# Mutating a nanobody against the Holliday junction nuclease RuvC

The target was the Holliday junction nuclease RuvC from an unclassified Caudoviricetes virus, possibly a single domain of it, and the binder was a 118-residue nanobody. Every structure and binding effect described here was computed, and none was measured.

Target sequence: MNDECFRIVGIDPGSHCFGISVIDYDFEKKKFILRHAETFHANRVLTETSMELVLGDRGARHSKCREFLIERLNYFAPQLVSCESAYMKLKFVSAFQSLVEGIVMAREAVWAYKNTLPLFLIDPPTAKKAVGAPGRGGDKESVRKAIKLLIKEKKLLVDDDVVIDDLDEHSIDSIAIGFWLCLKWQLELQGII

Starting nanobody: QVQLVESGGGLVRPGGSLRLSCAASGSDFGFLAMGWYRQAPGKQRELVARILIGGFTLYADSVKGRFTISRDNAKNAVYLQMNSLKPEDTAVYYCNALDLQYSEENYWGQGTQVTVSS

Here is the predicted structure of the unmutated complex.
């Protein structure tokens, strides 16, 4: 990372599929550049038998996501990190529990990377609105379409090796989560907030 | 909710140095963008230095190269090292915090007087 960029990582925390995005602010261009997005598939990684016995299946997946996230944070070396917050829905207690566990794991990974760095949290509706998607009531492709529009309008630049249509929903959601913090940081930089 | 307490002001001769400190409480310090502003009598409050979330620093042209803003997240503190002080630096200096996670509001300290004179 050169001195002319400021890096933000966005996290979509799931125990099966864990999404991250990397967005830079280029001070020369005064534009955000999407550098990377990917989904880690914890359910496709071999797990030690003792880990599953001690932690359970969900705990073992979270441990693998933690290892992935720590490695990527050290590799990308972001200045700020954002993550999806828990969005309370009583209908799906186990899904809510898994999300909360994933957020705690993400906070621990960020602490291991840099112990003074806070993890910014944002609810899904607000993150979707940040990219110009409906916060509620949109379909599964609403966020992708909104991101593609930002790119078309040059409000978000993208590296040549990032193909938006090849990204799954977890990678796409992580871009919205990261972009929300990008906009907030930009407002701070401009003195607006 | 966020409370800011400044210290370190005082009287100093031209060319001298002072170090201002600002202790923050009432919120997670890591979510705070921190800054120093100053107001001389009869003038508007002006930015002196800011340390944005993530560590990026900004300085007013009039203090660039002489003043350094820094933060210590473990101590919940922000500092302003003021070197090569001039009479025109005389002002009340205010600590400012912007909470980027929770309230999204600006908070201000009570101010500390810095006087640079012979």
């Amino acid at each position: 990372m050169n001195d002319e960029c400021f890096r933000i990582v966005g996290i979509d925390p799931g125990s099966h599929c864990f999404g991250i995005s990397v967005i830079d602010y280029d001070f020369e261009k005064k534009k955000f550049i999407l550098r990377h997005a990917e989904t880690f598939h914890a359910n496709r990684v071999l797990t030690e038998t003792s880990m599953e016995l001690v932690l359970g299946d969900r705990g073992a997946r979270h441990s693998k996501c933690r290892e992935f996230l720590i490695e990527r944070l050290n590799y990308f070396a972001p200045q700020l990190v954002s993550c999806e917050s828990a969005y309370m829905k009583l209908k799906f207690v186990s899904a809510f529990q898994s999300l909360v566990e994933g957020i705690v794991m993400a906070r621990e990974a960020v602490w291991a990377y840099k112990n003074t760095l806070p993890l910014f949290l944002i609810d899904p509706p607000t993150a979707k609105k940040a990219v110009g998607a409906p916060g509620r009531g949109g379909d599964k492709e609403s966020v992708r379409k909104a991101i593609k529009l930002l790119i078309k309008e040059k409000k978000l630049l993208v590296d040549d090796d990032v193909v938006i249509d090849d990204l799954d929903e977890h990678s796409i959601d992580s871009i919205a989560i990261g972009f929300w913090l990008c906009l907030k940081w930009q407002l701070e930089l401009q003195g607006i907030i | 909710q966020v409370q800011l307490v400044e210290s370190g002001g005082g009287l100093v001769r031209p060319g001298g140095s002072l170090r201002l400190s600002c202790a923050a409480s009432g919120s997670d310090f890591g979510f705070l963008a921190m800054g120093w502003y100053r107001q001389a009598p009869g003038k508007q409050r002006e930015l002196v230095a800011r340390i944005l979330i993530g560590g990026f620093t900004l300085y007013a042209d009039s203090v660039k190269g002489r003043f350094t803003i820094s933060r210590d997240n473990a101590k919940n503190a922000v500092y302003l090292q003021m070197n090569s002080l001039k009479p025109e630096d005389t002002a009340v200096y205010y600590c400012n915090a912007l909470d980027l996670q929770y309230s999204e509001e600006n908070y201000w300290g009570q101010g500390t007087q810095v006087t640079v004179s012979s």

Residues are numbered sequentially along each chain, not by an antibody scheme. The starting design met the target with all three binding loops. In CDR1, F31 lay against target P118, L119 and F120, and A33 against target E188. In CDR2, L52, F56 and L58 gathered around target L189, on a helix, while I53 reached the strand residues L80 and F120. In CDR3, L98 touched target I193, L100 and Q101 met target F120, and E104 formed a salt bridge with target K184. Each round made a mutation in the best design so far, called the parent.

Round 1. In this model, I53->F appeared to leave the nanobody worse at binding. The CDR2 isoleucine had nestled against target L80 and F120, with backbone hydrogen bonds to W185 and E188. The variant could not be placed reliably, so it is only an inference that a rigid ring was too bulky here. I53 stayed.

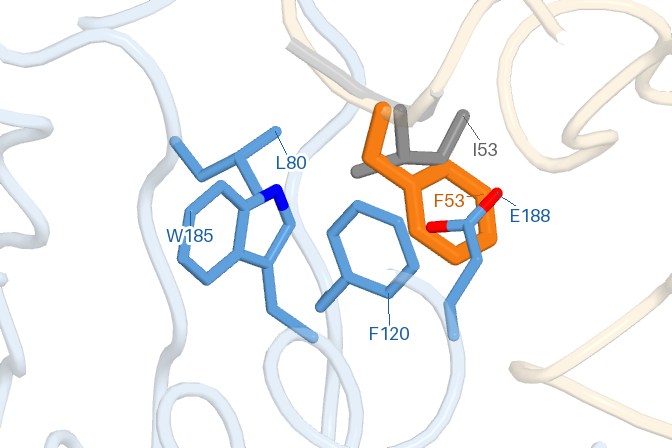
I53->F beside target L80, F120, W185 and E188, with the old side chain in gray, the new one in orange and target residues in blue. Here and below, any dashes link polar atoms that lie close in one sampled model; some don't hold up in repeat predictions, and the text doesn't count them.

Round 2. The Q101->N variant was predicted to be severely impaired in binding. In CDR3, glutamine had touched target F120 and hydrogen-bonded to the backbone of L121, whereas the variant had no dependable pose. Asparagine carries the same amide on an arm one carbon shorter, and perhaps could not reach. Q101 was retained.

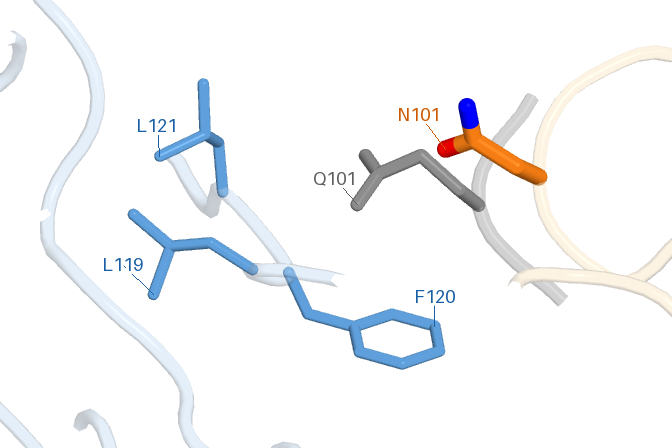
Q101->N with target L119, F120 and L121.

Round 3. F31->Y left the modelled hold on the target tighter than the parent's. The CDR1 ring still lay along target P118, L119 and F120, and now also hydrogen-bonded to R107 and the backbone of L119. The added hydroxyl probably satisfied polar groups at the rim of a nonpolar patch. This variant became the parent.

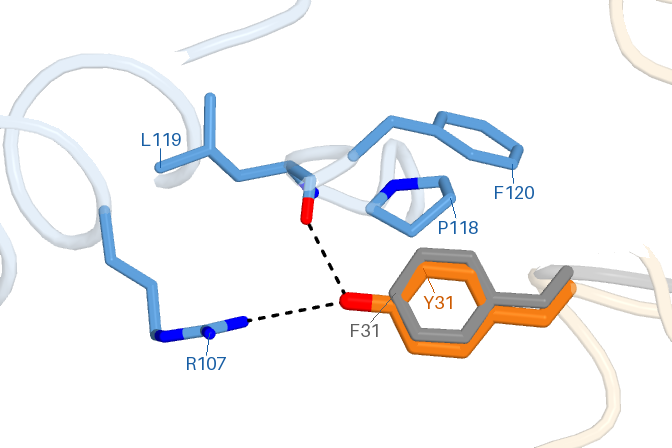
F31->Y with target R107, P118, L119 and F120.

Round 4. As far as predicted binding went, L100->F was about neutral. This CDR3 residue kept its contact and backbone hydrogen bond with target K184, and the ring also reached F120 and E188. Touching more of the target brought no clear benefit, and L100 stayed.

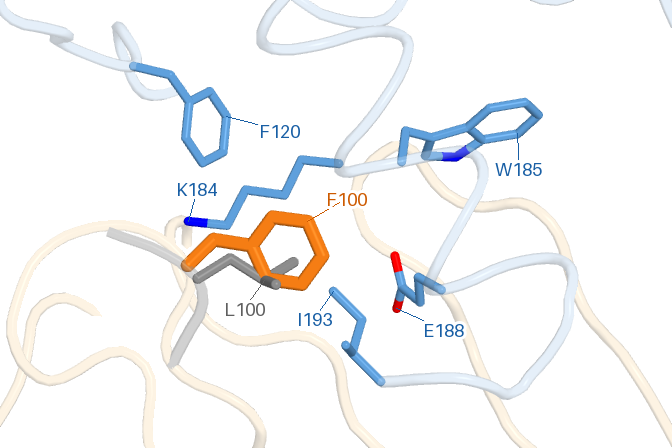
L100->F with target F120, K184, W185, E188 and I193.

Round 5. L58->H gave what the model judged a poorer binder than the parent. The CDR2 leucine had leaned on target L189, but histidine found no lasting contact. A more polar ring was presumably a poor substitute in a hydrophobic pairing of leucines. The mutation was dropped.

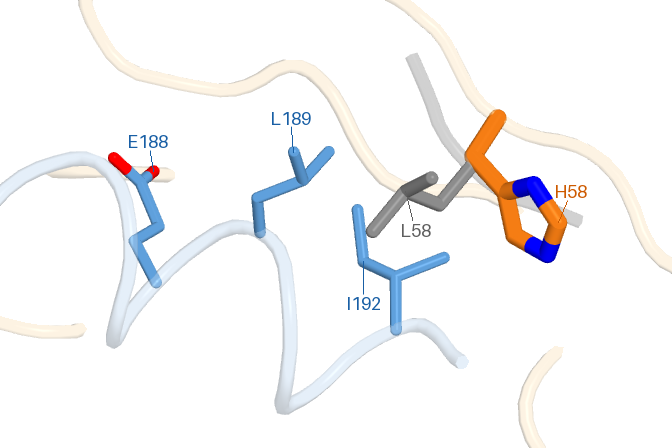
L58->H with target E188, L189 and I192.

Round 6. By the model's reckoning, the L52->H variant bound about as well as the parent. Histidine preserved this CDR2 position's contacts with target E188 and L189 and added a hydrogen bond to E188. That bond may only have repaid the cost of taking polar groups out of water. The parent kept L52.

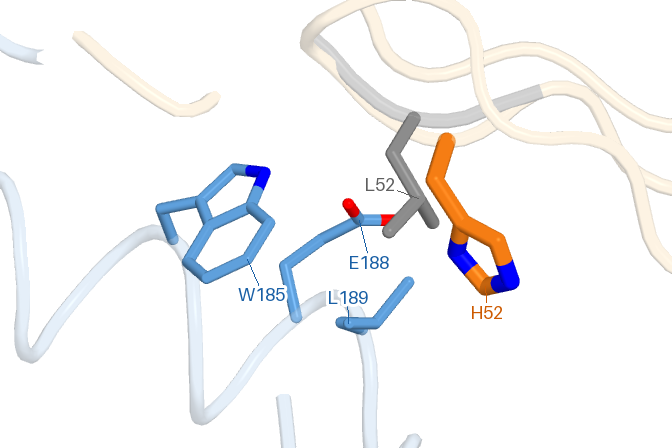
L52->H with target W185, E188 and L189.

Round 7. A33->W appeared, in this model, to make the nanobody worse at binding. The CDR1 alanine had sat against target E188, while tryptophan met W185 and L189 with the nanobody docked differently. The shift suggested that the original arrangement had no room for so large a ring. A33 stayed.

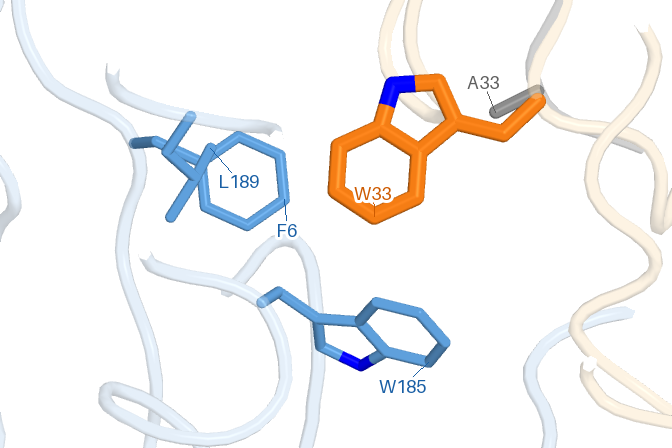
A33->W with target F6, W185 and L189, the old binder laid onto the new pose.

Round 8. For the Y31->Q variant, computed binding was greatly impaired. Tyrosine had covered target P118, L119 and F120 and hydrogen-bonded to R107 and the L119 backbone; with glutamine, no trustworthy pose emerged. Glutamine can also form hydrogen bonds, so the flat aromatic face was probably what it lacked. Y31 was kept.

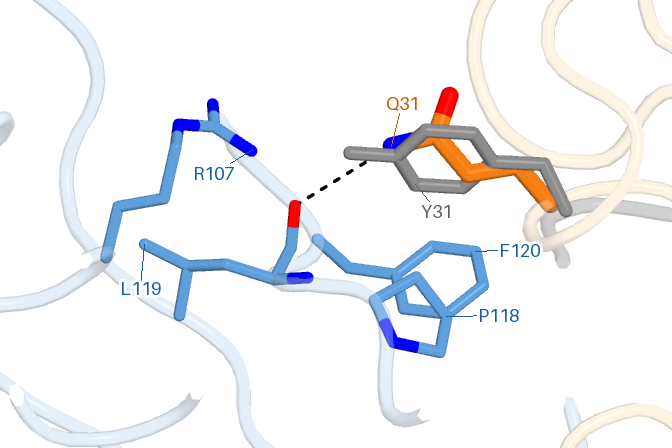
Y31->Q with target R107, P118, L119 and F120.

Round 9. T57->I tightened the predicted hold relative to the parent. Neither residue at this CDR2 position touched the target consistently, and the nanobody's framework N73 lost its contact with target T116, so the contacts did not explain the gain. An effect on the loop's shape was one possibility. I57 was carried forward alongside Y31.

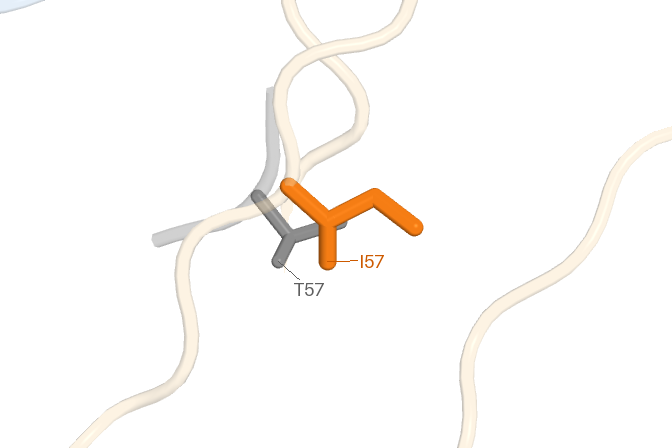
T57->I, with no target residue close enough to be drawn.

Round 10. L52->E was highly detrimental to predicted binding. Leucine had rested against target E188 and L189, and the model could not settle on a placement for the variant. A negative charge beside E188 would likely be repelled, a problem that histidine had not posed. L52 remained.

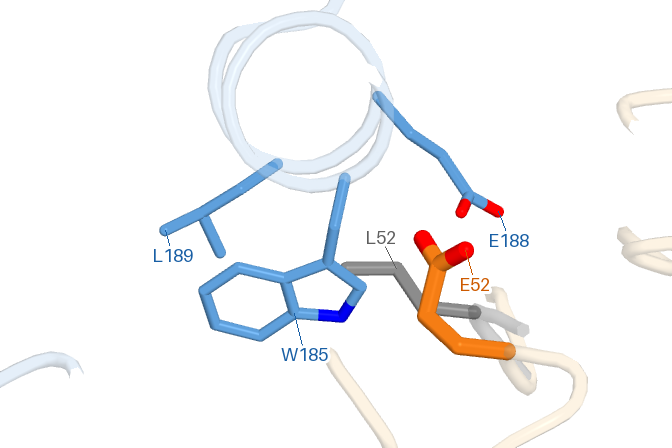
L52->E with target W185, E188 and L189, the variant laid onto the earlier design's pose.

Round 11. Y31->R was expected to give a far poorer binder than the parent. Arginine still touched target P118 and F120, but lost the L119 contact and the hydrogen bonds, and nanobody L100 came away from target K184. Like glutamine it lacked an aromatic ring, and its positive charge may also have sat badly near target R107. Y31 stayed.

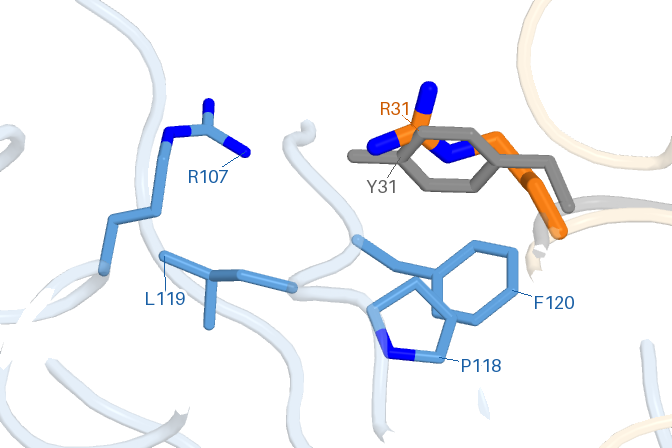
Y31->R with target R107, P118, L119 and F120.

Round 12. By the model's reckoning, G54->M made a much weaker binder than the parent. The CDR2 glycine had only grazed target F6, Q79 and L80, and the variant's position on the target was uncertain. Glycine may have allowed a close approach, or a backbone turn that other residues adopt poorly. It was retained.

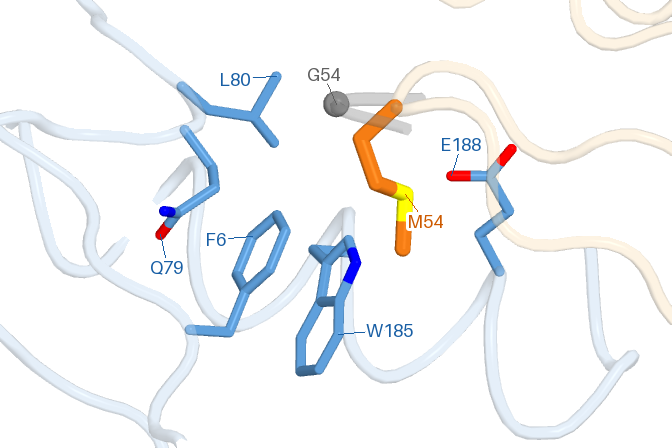
G54->M with target F6, Q79, L80, W185 and E188.

Round 13. In this model, L52->G appeared to leave the nanobody far worse at binding. Glycine lost target L189 and scarcely reached E188. Elsewhere, the hydrogen bonds from Y31 to target R107 and from I53 to target W185 disappeared, although nanobody A33, N73 and L100 gained contacts. The bulk of leucine or histidine probably helped to seat the surrounding interface. The mutation was discarded.

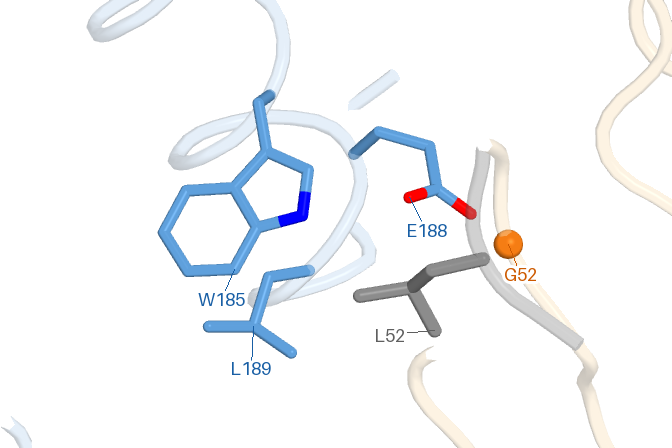
L52->G with target W185, E188 and L189.

Round 14. The A33->V variant was strongly impaired in modelled binding. Valine pressed on target E188, which alanine only brushed in this parent. Nanobody R50 traded its salt bridge with E188 for a hydrogen bond to the backbone of target I193, while L100 gained contact with target E188 and Q101 lost target F120. As with tryptophan, crowding was a plausible cause, and A33 stayed.

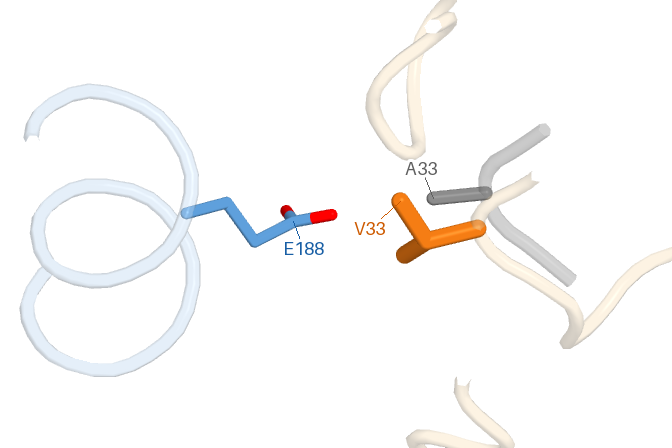
A33->V with target E188.

Round 15. L100->S left the predicted hold about where the parent's was. Serine replaced leucine's packing against target K184 with a backbone hydrogen bond to it and a hydrogen bond to E188. Nanobody I53 and L98 gained packing against E188, but the I53 backbone bond and R50 salt bridge to that residue were lost, as was Q101's contact with target F120. Gains and losses may have cancelled, and the parent was unchanged.

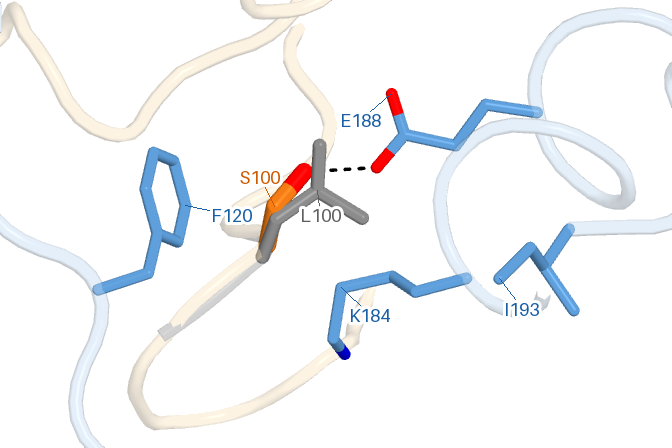
L100->S with target F120, K184, E188 and I193.

Round 16. As far as computed binding went, N106->F was detrimental. The CDR3 asparagine had made no persistent contact, whereas phenylalanine reached target I193. That added contact did not account for the decline, whose cause may have lain within the loop itself. N106 was kept.

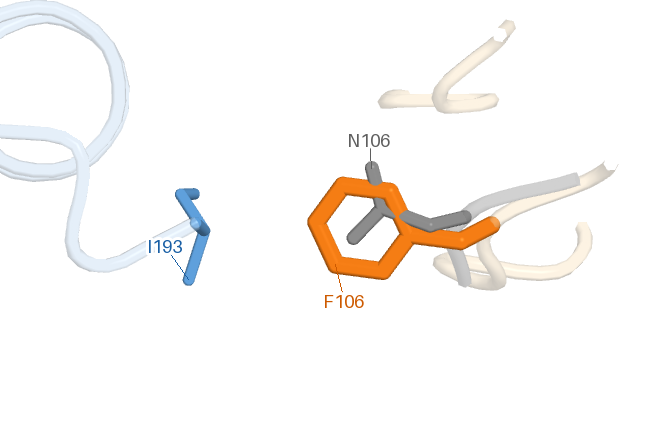
N106->F with target I193.

Round 17. L100->Y was predicted to give a better binder than the parent. Where leucine had touched only target K184, tyrosine lay against F120, L181, K184 and E188, with a backbone hydrogen bond to K184 and a hydrogen bond to E188. Nanobody R50 and L98 also closed onto E188, while Q101 lost target F120. Phenylalanine, in an earlier parent, and serine had each been about neutral, suggesting that ring and hydroxyl helped in combination. Y100 was adopted.

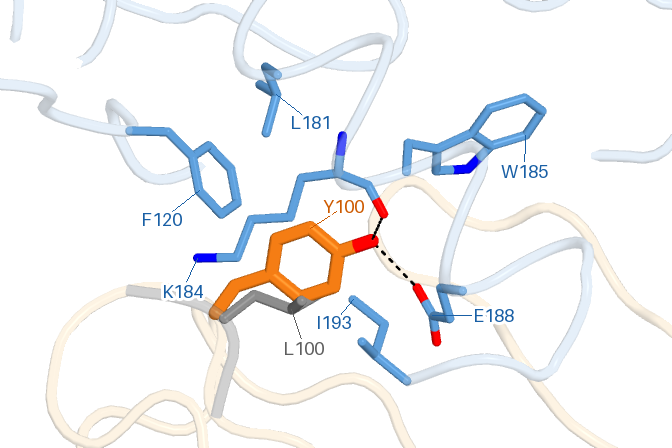
L100->Y with target F120, L181, K184, W185, E188 and I193.

The best design overall carried F31->Y/T57->I/L100->Y. It was predicted to bind far better than the starting nanobody, and its interface was modelled with confidence.

Final nanobody: QVQLVESGGGLVRPGGSLRLSCAASGSDFGYLAMGWYRQAPGKQRELVARILIGGFILYADSVKGRFTISRDNAKNAVYLQMNSLKPEDTAVYYCNALDYQYSEENYWGQGTQVTVSS

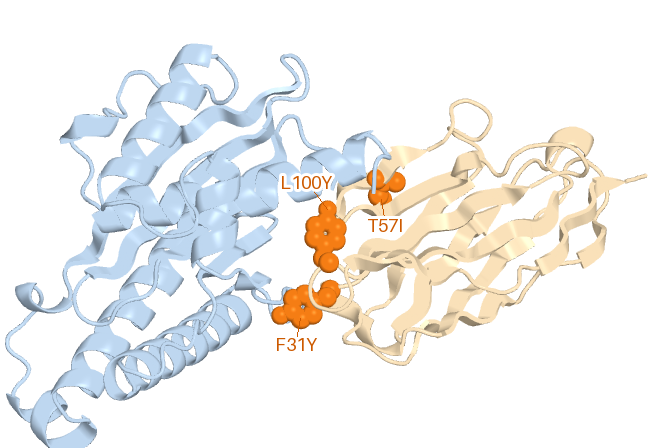
The whole final complex, with the target in pale blue, the binder in pale orange and the side chains that differ from the start as orange spheres.

Taken together, the predictions favored a binder that covered the target's P118 to L121 stretch and its L181 to L189 helical surface with nonpolar side chains, while offering partners to nearby polar groups. Tyrosine did both at binder positions 31 and 100. In the final complex, Y100 hydrogen-bonded to target E188 and Y31 to the target L119 backbone, though no longer to R107. In CDR2, hydrophobic L52, I53, F56 and L58 carried the interface, with histidine tolerated at 52 and isoleucine preferred to threonine at 57 for no evident reason. Binder Q101 reached the target L121 backbone, while R50 and E104, neither of which was mutated, formed salt bridges with target E188 and K184, respectively.

The predictions disfavored enlarging binder A33 or G54, shortening Q101, removing the side chain at 52 or the ring at 31, and placing phenylalanine at 53 or 106 or histidine at 58. They also argued against like charges beside target E188 or R107. Extra contact alone was a poor guide: at the interface, the favored mutations kept the existing packing and added a hydrogen bond to it.